# Fitting a nanobody to an arrestin-like domain from Thermogutta

This site poses a problem of mixed chemistry: a binder must cover a loop rich in leucine, isoleucine and tyrosine while accommodating the polar backbone and charged residues around it. The target is an arrestin-like N-terminal domain-containing protein from Thermogutta sp., and the binder is a 124-residue nanobody.

Target sequence: MEPTILVRLDSPRTTFQPGETLSGEFRLEGATREQLRAVELSVLWYTDGKGDQDLHVRHFERWAPETGDVIIPGRAFRFSTVLPKSPLSYDGLILRIRWCLRLRVFLKEGGEVHEEIPFRLGRTAPARVKLA

Starting nanobody: QVQLQQSGGGLVQAGGSLRLSCAASGRTSSIYYVGWFRQAPGKEREFVGGILWGGGYTTYADSVRGRFTISRDDAKATVYLQMNSLKPEDTAVYYCATDGGGRTRIDAEENYIWGQGTQVTVSS

Here is the predicted structure of the unmutated complex.
């Protein structure tokens, strides 16, 4: 009985350039309006590797019935944000930078479901394997 | 390939300051992150902090947070480690390193590109 989150980006790409618009829609299936407490959408990046593990949200939207928002299961909800200039996605050995779009659906009975769509921001040269 | 040349070490009294430099040459366009590490005699090498080439995002180990600052000069392809409020326990050989080796699957330290090392000695 958990809701399903369906996400569709306007562009079928998995790589976007700095300053480009990331946009699309999402739908909730398998839930009633009465079950939903809130829906949150985040465009964020996080680190993996040496040093502090950190997460930075660059775009955030929230829909909640108690604030007058109308969440209709099965209806498409649009989102759009302009991606920042930095940091770029980076697949390094010391540190990795990962970007994603994240949807979180909170249930009135407690708990949540989520969906994460990874994407690449920009292009960085990958770390090279030293060749003999 | 990328080469890293270090400078700026030395002897300083406790409470003092010192700035280390890590100058990159060669294929510097492949550099996106530079980290600082240190190794005291008889101890394992430990991460100190690092900086992204783009955007200037910095990370620090807890032991140096608030005392050390990392910066860069893009025109000189150089990263700096500013060490303030130095303590005797900061005595170590300091190394800069960058991602120039393999993929994430093999993130062993031997695959980083390392600077030659710079001795920092903090006297009481």
């Amino acid at each position: 009985m958990e809701p399903t989150i369906l996400v569709r980006l306007d562009s079928p790409r998995t790589t976007f350039q700095p300053g480009e618009t990331l946009s699309g829609e999402f739908r909730l299936e398998g839930a009633t309006r009465e079950q939903l407490r809130a829906v949150e959408l985040s465009v964020l990046w996080y680190t993996d590797g040496k040093g502090d593990q950190d997460l930075h949200v660059r775009h955030f939207e929230r829909w909640a019935p108690e604030t007058g928002d109308v969440i209709i299961p099965g209806r498409a909800f649009r989102f759009s944000t302009v991606l920042p200039k930095s940091p770029l996605s980076y697949d390094g050995l010391i540190l990795r930078i990962r970007w994603c779009l994240r949807l979180r659906v909170f249930l009135k009975e407690g708990g949540e479901v989520h969906e994460e769509i990874p994407f690449r921001l920009g292009r960085t040269a990958p770390a090279r394997v030293k060749l003999a | 390939q990328v080469q890293l040349q270090q400078s700026g070490g030395g002897l300083v009294q406790a409470g003092g300051s010192l700035r280390l430099s890590c100058a990159a040459s060669g294929r510097t366009s492949s550099i996106y992150y530079v980290g600082w590490f240190r190794q005291a005699p008889g101890k394992e090498r430990e991460f100190v902090g690092g900086i992204l080439w783009g955007g200037g995002y910095t990370t620090y180990a807890d032991s140096v947070r608030g005392r050390f600052t990392i910066s860069r000069d893009d025109a000189k392809a150089t990263v700096y480690l500013q060490m303030n409020s130095l303590k005797p326990e900061d005595t170590a050989v300091y190394y800069c390193a960058t991602d120039g080796g393999g993929r994430t699957r093999i993130d062993a330290e031997e695959n980083y590109i390392w600077g030659q090392g710079t001795q920092v000695t903090v006297s009481s």

Every structure and binding verdict here came from computation rather than measurement. Residues are numbered sequentially along each chain, not by an antibody scheme.

In the starting model, the binder's D99, in CDR3, hydrogen-bonded to target Y90 and to the backbone of L93 and I94. In CDR1, Y32 lay against target Y90 and T124, and Y33 against target I94 and L95. In CDR2, Y57 covered target W45, T47 and H56.

## Design 1: Y57I, T98V, D99Y, D107F

Carrying Y57I, T98V, D99Y and D107F, the nanobody was predicted to bind far more weakly than the start. The variant could not be placed reliably, so its contacts were unknown. Isoleucine could not keep Y57's hydrogen bond to target D54, and tyrosine may have been too bulky for D99's place, but neither change was isolated. The start remained the current lead.

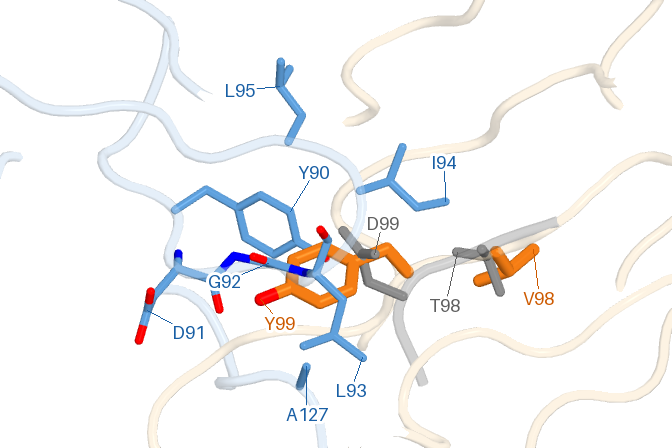
D99Y and T98V overlaid on the earlier pose near target Y90, L93 and I94, with old side chains gray, new ones orange and target residues blue. Only one of the repeated predictions is pictured each time, with dashes for its possible hydrogen bonds; the discussion ignores those that don't recur across predictions.

## Design 2: S29F

Swapping in S29F left a weaker predicted binder, and the substitution was dropped. Neither residue at this CDR1 position made lasting contact with the target, but the binder's Y32 lost its hydrogen bond to the backbone of target L88. The added ring may have disturbed CDR1 from outside the interface.

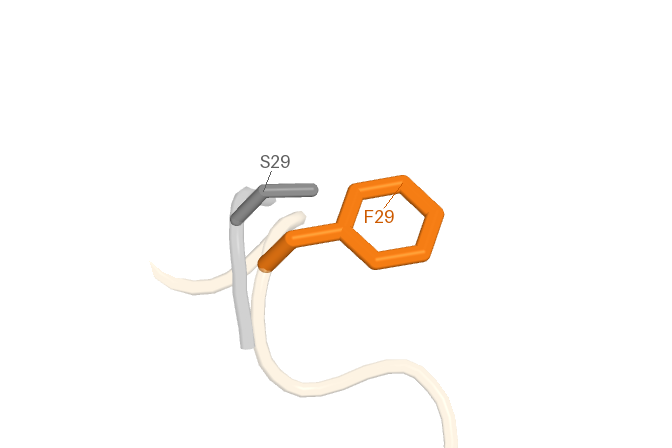
S29F, with no target residue near enough to draw.

## Design 3: G35H, D99N, G101Q, E109Q

Together, G35H, D99N, G101Q and E109Q appeared highly detrimental to modelled binding and were discarded. No dependable complex emerged. The set neutralized both D99 and E109, which had formed a salt bridge with target K50. It also added side chains at G35, beside target I94, and G101, whose backbone had bonded to that of target R128. Any of these could have contributed.

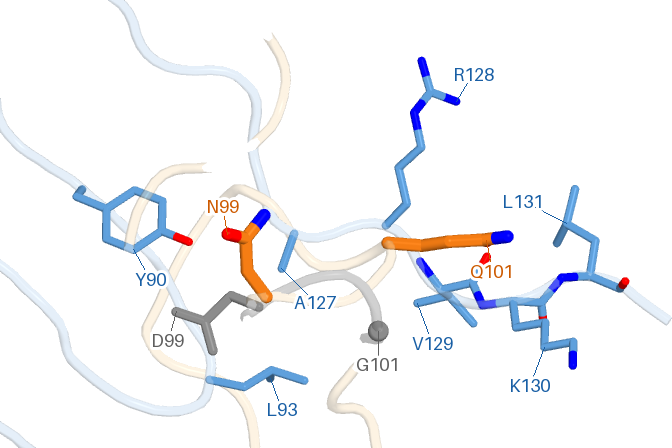
D99N and G101Q overlaid on the earlier pose near target Y90, L93 and R128.

## Design 4: Y33F, A97M

With Y33F and A97M, the nanobody was predicted to bind more tightly, and it became the current lead. F33 kept the contacts with target I94 and L95 and added Y90, while M97 in CDR3, like the alanine, only grazed target I94.

The pose shifted, bringing the binder's F47 onto target I94 and its L52 onto target L95, although D99 lost its bond to the backbone of target L93. A ring without a hydroxyl plausibly suited this nonpolar patch, but this design alone could not divide the credit.

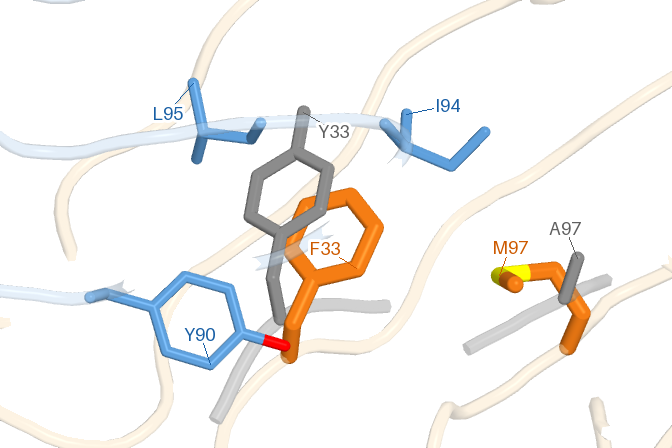
Y33F and A97M beside target Y90, I94 and L95.

## Design 5: T104I, Y112W

For the T104I and Y112W variant, computed binding was on par with the current lead. In CDR3, T104 had brushed target A127, whereas I104 rested against target V129. W112 covered target L93 and I94 as the tyrosine had. The extra nonpolar contact brought no evident benefit, and neither substitution was kept.

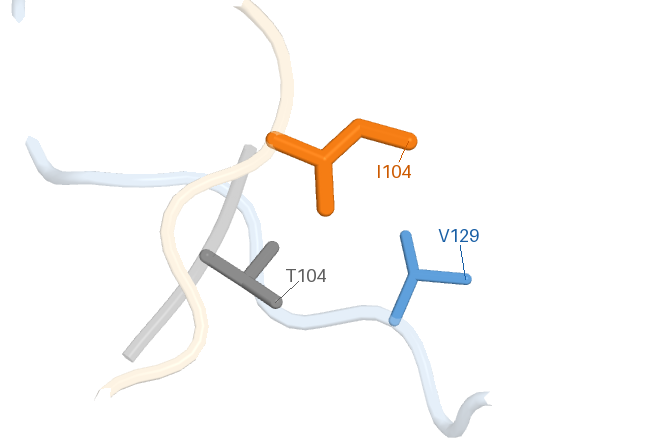
T104I near target V129, with the old binder overlaid on the new pose.

## Design 6: Y112V

The Y112V variant performed better than the current lead in the predictions and replaced it. Valine gave up the ring's packing against target L93 and I94, retaining only a light touch on L93. In exchange, the binder's M97 settled against target I94, and D99 regained its bond to the backbone of target L93. Removing aromatic bulk may have let other CDR3 residues seat better.

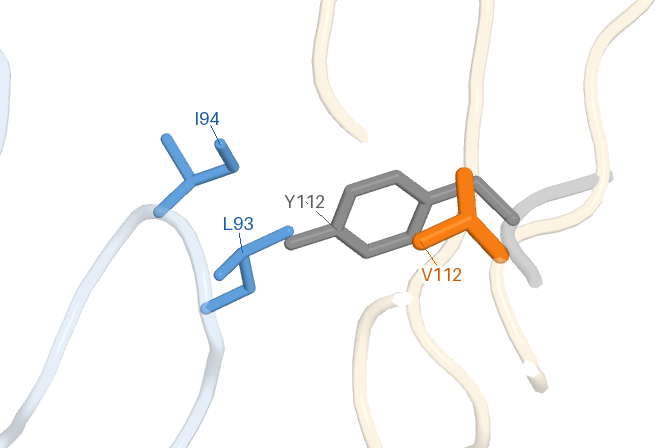
Y112V beside target L93 and I94.

## Design 7: T104V, R105N

Carrying T104V and R105N, the nanobody was expected to bind much like the current lead, which stayed in place. Position 104 traded a glancing contact with target D91 for one with A125. N105 skimmed target A127 and R128, where arginine had had no steady partner. Both positions seemed peripheral, although the binder's T59 lost a hydrogen bond to target D52.

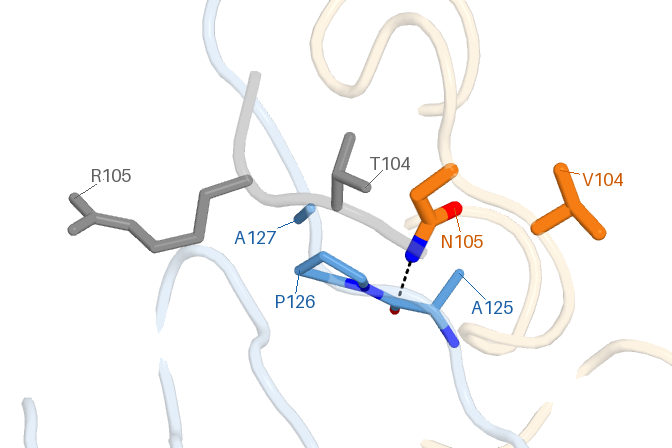
T104V and R105N near target A125, P126 and A127, with the old binder overlaid on the new pose.

## Design 8: Y32N, F33Y, D99E, T104V

Swapping in Y32N, F33Y, D99E and T104V left a far weaker predicted binder, which was set aside. N32 lost the tyrosine's packing and backbone hydrogen bond at target L88. The longer E99 still bonded to the backbone of target L93 but no longer to Y90. Y33 kept the same partners, V104 stayed marginal, and in a shifted pose the binder's T59 lost its bonds to target D52. No single substitution could be blamed.

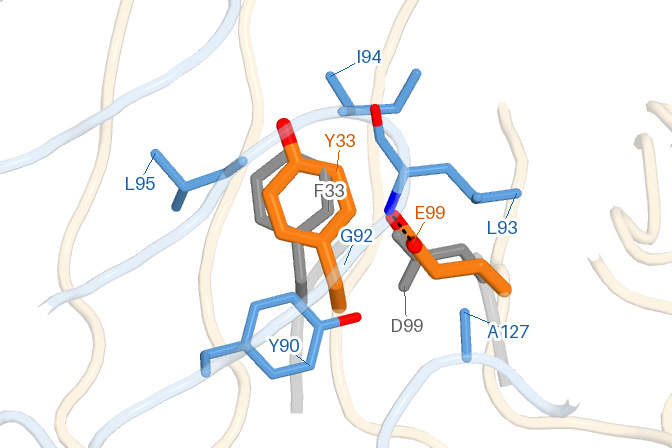
D99E and F33Y beside target Y90, L93, I94 and L95.

## Design 9: Y32V, D99Q, R103W, E110Y

The combination of Y32V, D99Q, R103W and E110Y appeared strongly detrimental to computed binding and was not kept. Q99 preserved the hydrogen bonds to target Y90 and L93, while W103 and Y110, like their predecessors, made little or no contact. However, V32 lost hold of target L88, the pose moved, and the binder's M97 came off target I94. Losing L88, as in design 8, was one plausible cause.

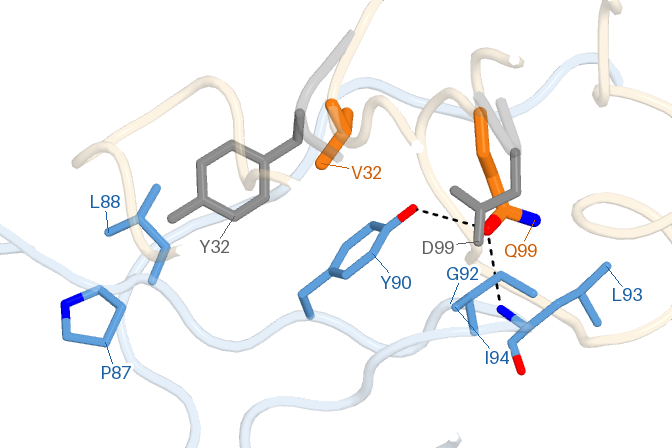
D99Q and Y32V beside target L88, Y90 and L93.

## Design 10: G54M, R103M, T104V, R105N

With G54M, R103M, T104V and R105N, the nanobody bound more tightly in the model, and all four entered the current lead. In CDR2, G54 had scarcely reached target S86, whereas M54 lay against both S86 and L88. In CDR3, R103 had brushed target D91 and R123, whereas M103 also met L88. The binder's Y60 gained a backbone hydrogen bond with target D52, though T59 lost a bond to that residue.

Since T104V and R105N had been neutral in design 7, the gain probably came from one or both methionines, whose flexible nonpolar chains suit a leucine.

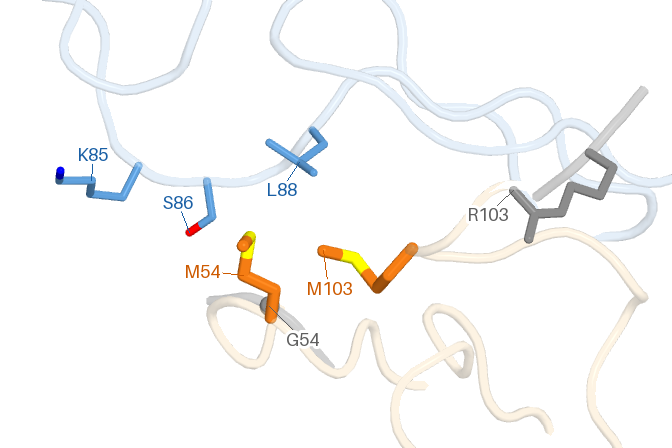
R103M and G54M near target K85, S86 and L88, with the old binder overlaid on the new pose.

## Design 11: F33T, T58N, D99L, V112L

For the F33T, T58N, D99L and V112L variant, predicted binding was far weaker than that of the current lead, which was retained. The variant's placement was too uncertain to read contacts from. Threonine removed the ring that had covered target Y90, I94 and L95, and leucine could not supply D99's hydrogen bonds. These seemed likelier causes than the changes at the lightly engaged binder positions 58 and 112.

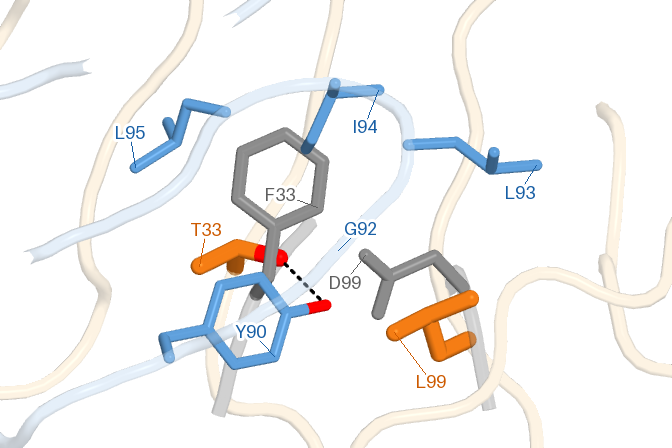
D99L and F33T with target Y90, L93, I94 and L95.

## Design 12: F33Y

The F33Y variant performed far worse in the predictions, so phenylalanine stayed. Tyrosine met the same target residues, Y90, I94 and L95, but the binder's Y32 lost its packing against target L88, and Y60 lost its backbone pairing with target D52. This reversal isolated a single hydroxyl, which may have been costly to bury or may have nudged the surrounding interface.

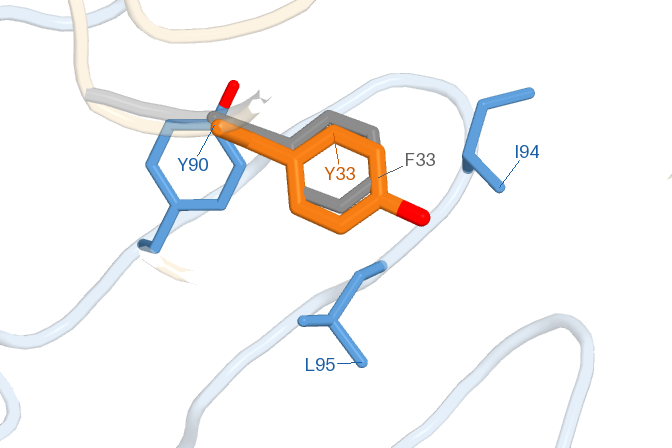
F33Y beside target Y90, I94 and L95.

## Design 13: Y32R

Carrying Y32R, the nanobody was predicted to be a weaker binder, and tyrosine was kept. Arginine still lay against target Y90 but lost T124 and both the packing and hydrogen bond at L88. As the pose shifted, the binder's M54 also left target S86 and L88. A flexible cation was presumably a poor replacement for a ring that could both pack and hydrogen-bond here.

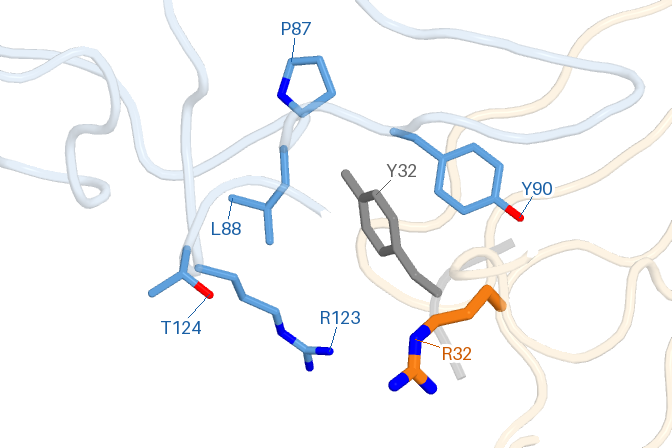
Y32R near target L88, Y90, R123 and T124.

## Design 14: Y57R, T59H

Swapping in Y57R and T59H left a far weaker binder by computation, with no trustworthy pose, and the pair was dropped. In CDR2, Y57 had covered target W45, T47 and L95 and hydrogen-bonded to D54, while T59 had bonded to the backbone of target D52. Losing the aromatic face, crowding the threonine's place, or both could have been responsible.

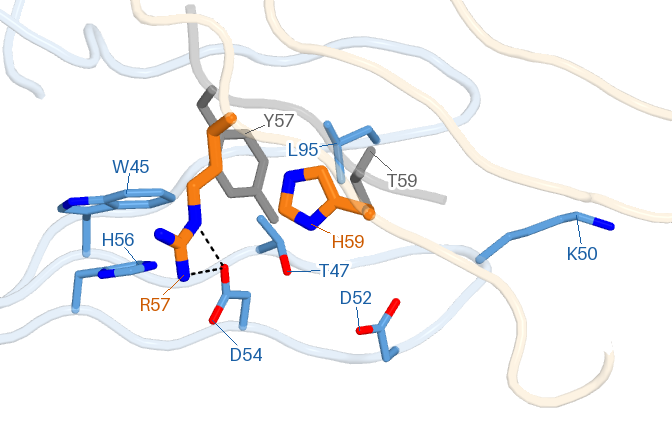
Y57R and T59H with target W45, T47, D52 and D54.

## Design 15: F33Y, M54G, M97A, M103R

Restoring starting residues through F33Y, M54G, M97A and M103R appeared severely detrimental to predicted binding, and the current lead stood. The model gave no reliable arrangement. The set removed the methionines that had met target S86, L88 and I94, but F33Y alone had already been very costly, so their share remained unknown.

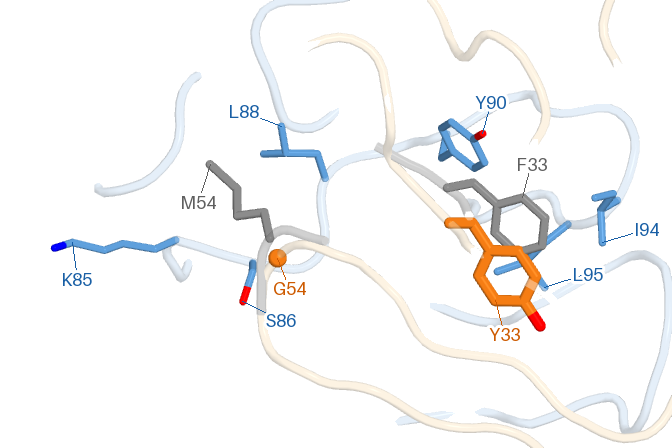
F33Y and M54G with target S86, L88, Y90 and I94.

## Design 16: D99I

With D99I, the nanobody was predicted to bind far more loosely, and aspartate was retained. Isoleucine still touched target Y90, but its side chain could not hydrogen-bond to that residue or to the L93 backbone. The pose shifted, and the binder's F33 lost target Y90 and I94. This hydrophobic loop apparently still needed a polar partner.

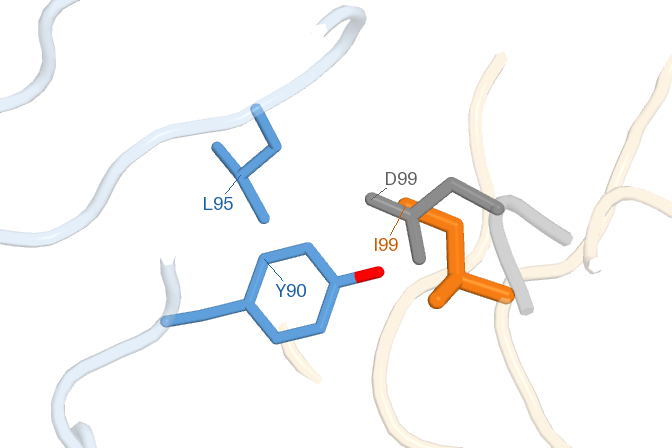
D99I near target Y90 and L95, with the old binder overlaid on the new pose.

## The final design

Design 10 was the best overall and was predicted to bind far better than the start, with a confidently modelled interface. It carried Y33F, G54M, A97M, R103M, T104V, R105N and Y112V.

Final sequence: QVQLQQSGGGLVQAGGSLRLSCAASGRTSSIYFVGWFRQAPGKEREFVGGILWMGGYTTYADSVRGRFTISRDDAKATVYLQMNSLKPEDTAVYYCMTDGGGMVNIDAEENVIWGQGTQVTVSS

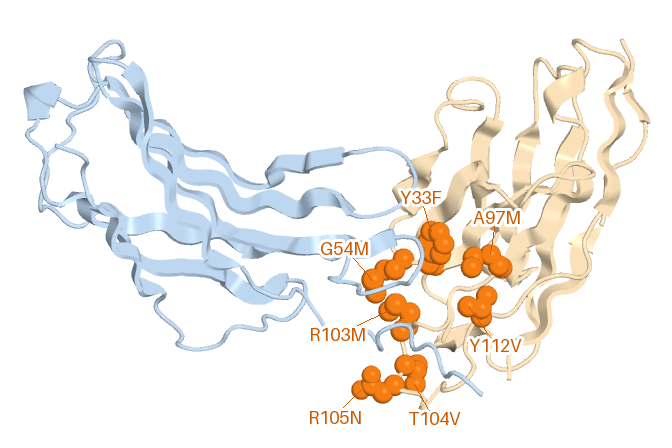
The final complex, with the target pale blue, the binder pale orange and side chains that differ from the start as orange spheres.

## What this target wants from a binder

The predictions favored nonpolar cover over target L88 to L95, with its polar groups satisfied. Single substitutions gave the firmest evidence. They supported phenylalanine at binder position 33 against target Y90, I94 and L95, aspartate at 99 to bond with target Y90 and the L93 backbone, and tyrosine at 32 to hold target L88. At binder position 112, compact valine was preferred to an aromatic ring.

Grouped substitutions gave more tentative support to methionines at binder positions 54 and 103 around target L88 and at 97 against target I94. The same was true of keeping the binder's Y57 over target W45 and its T59 beside target D52.

The predictions argued against a hydroxyl on the binder's ring at 33, a hydrophobic replacement at 99, arginine at 32 and phenylalanine at 29. Every design that replaced D99 fared far worse, although only isoleucine was tested alone.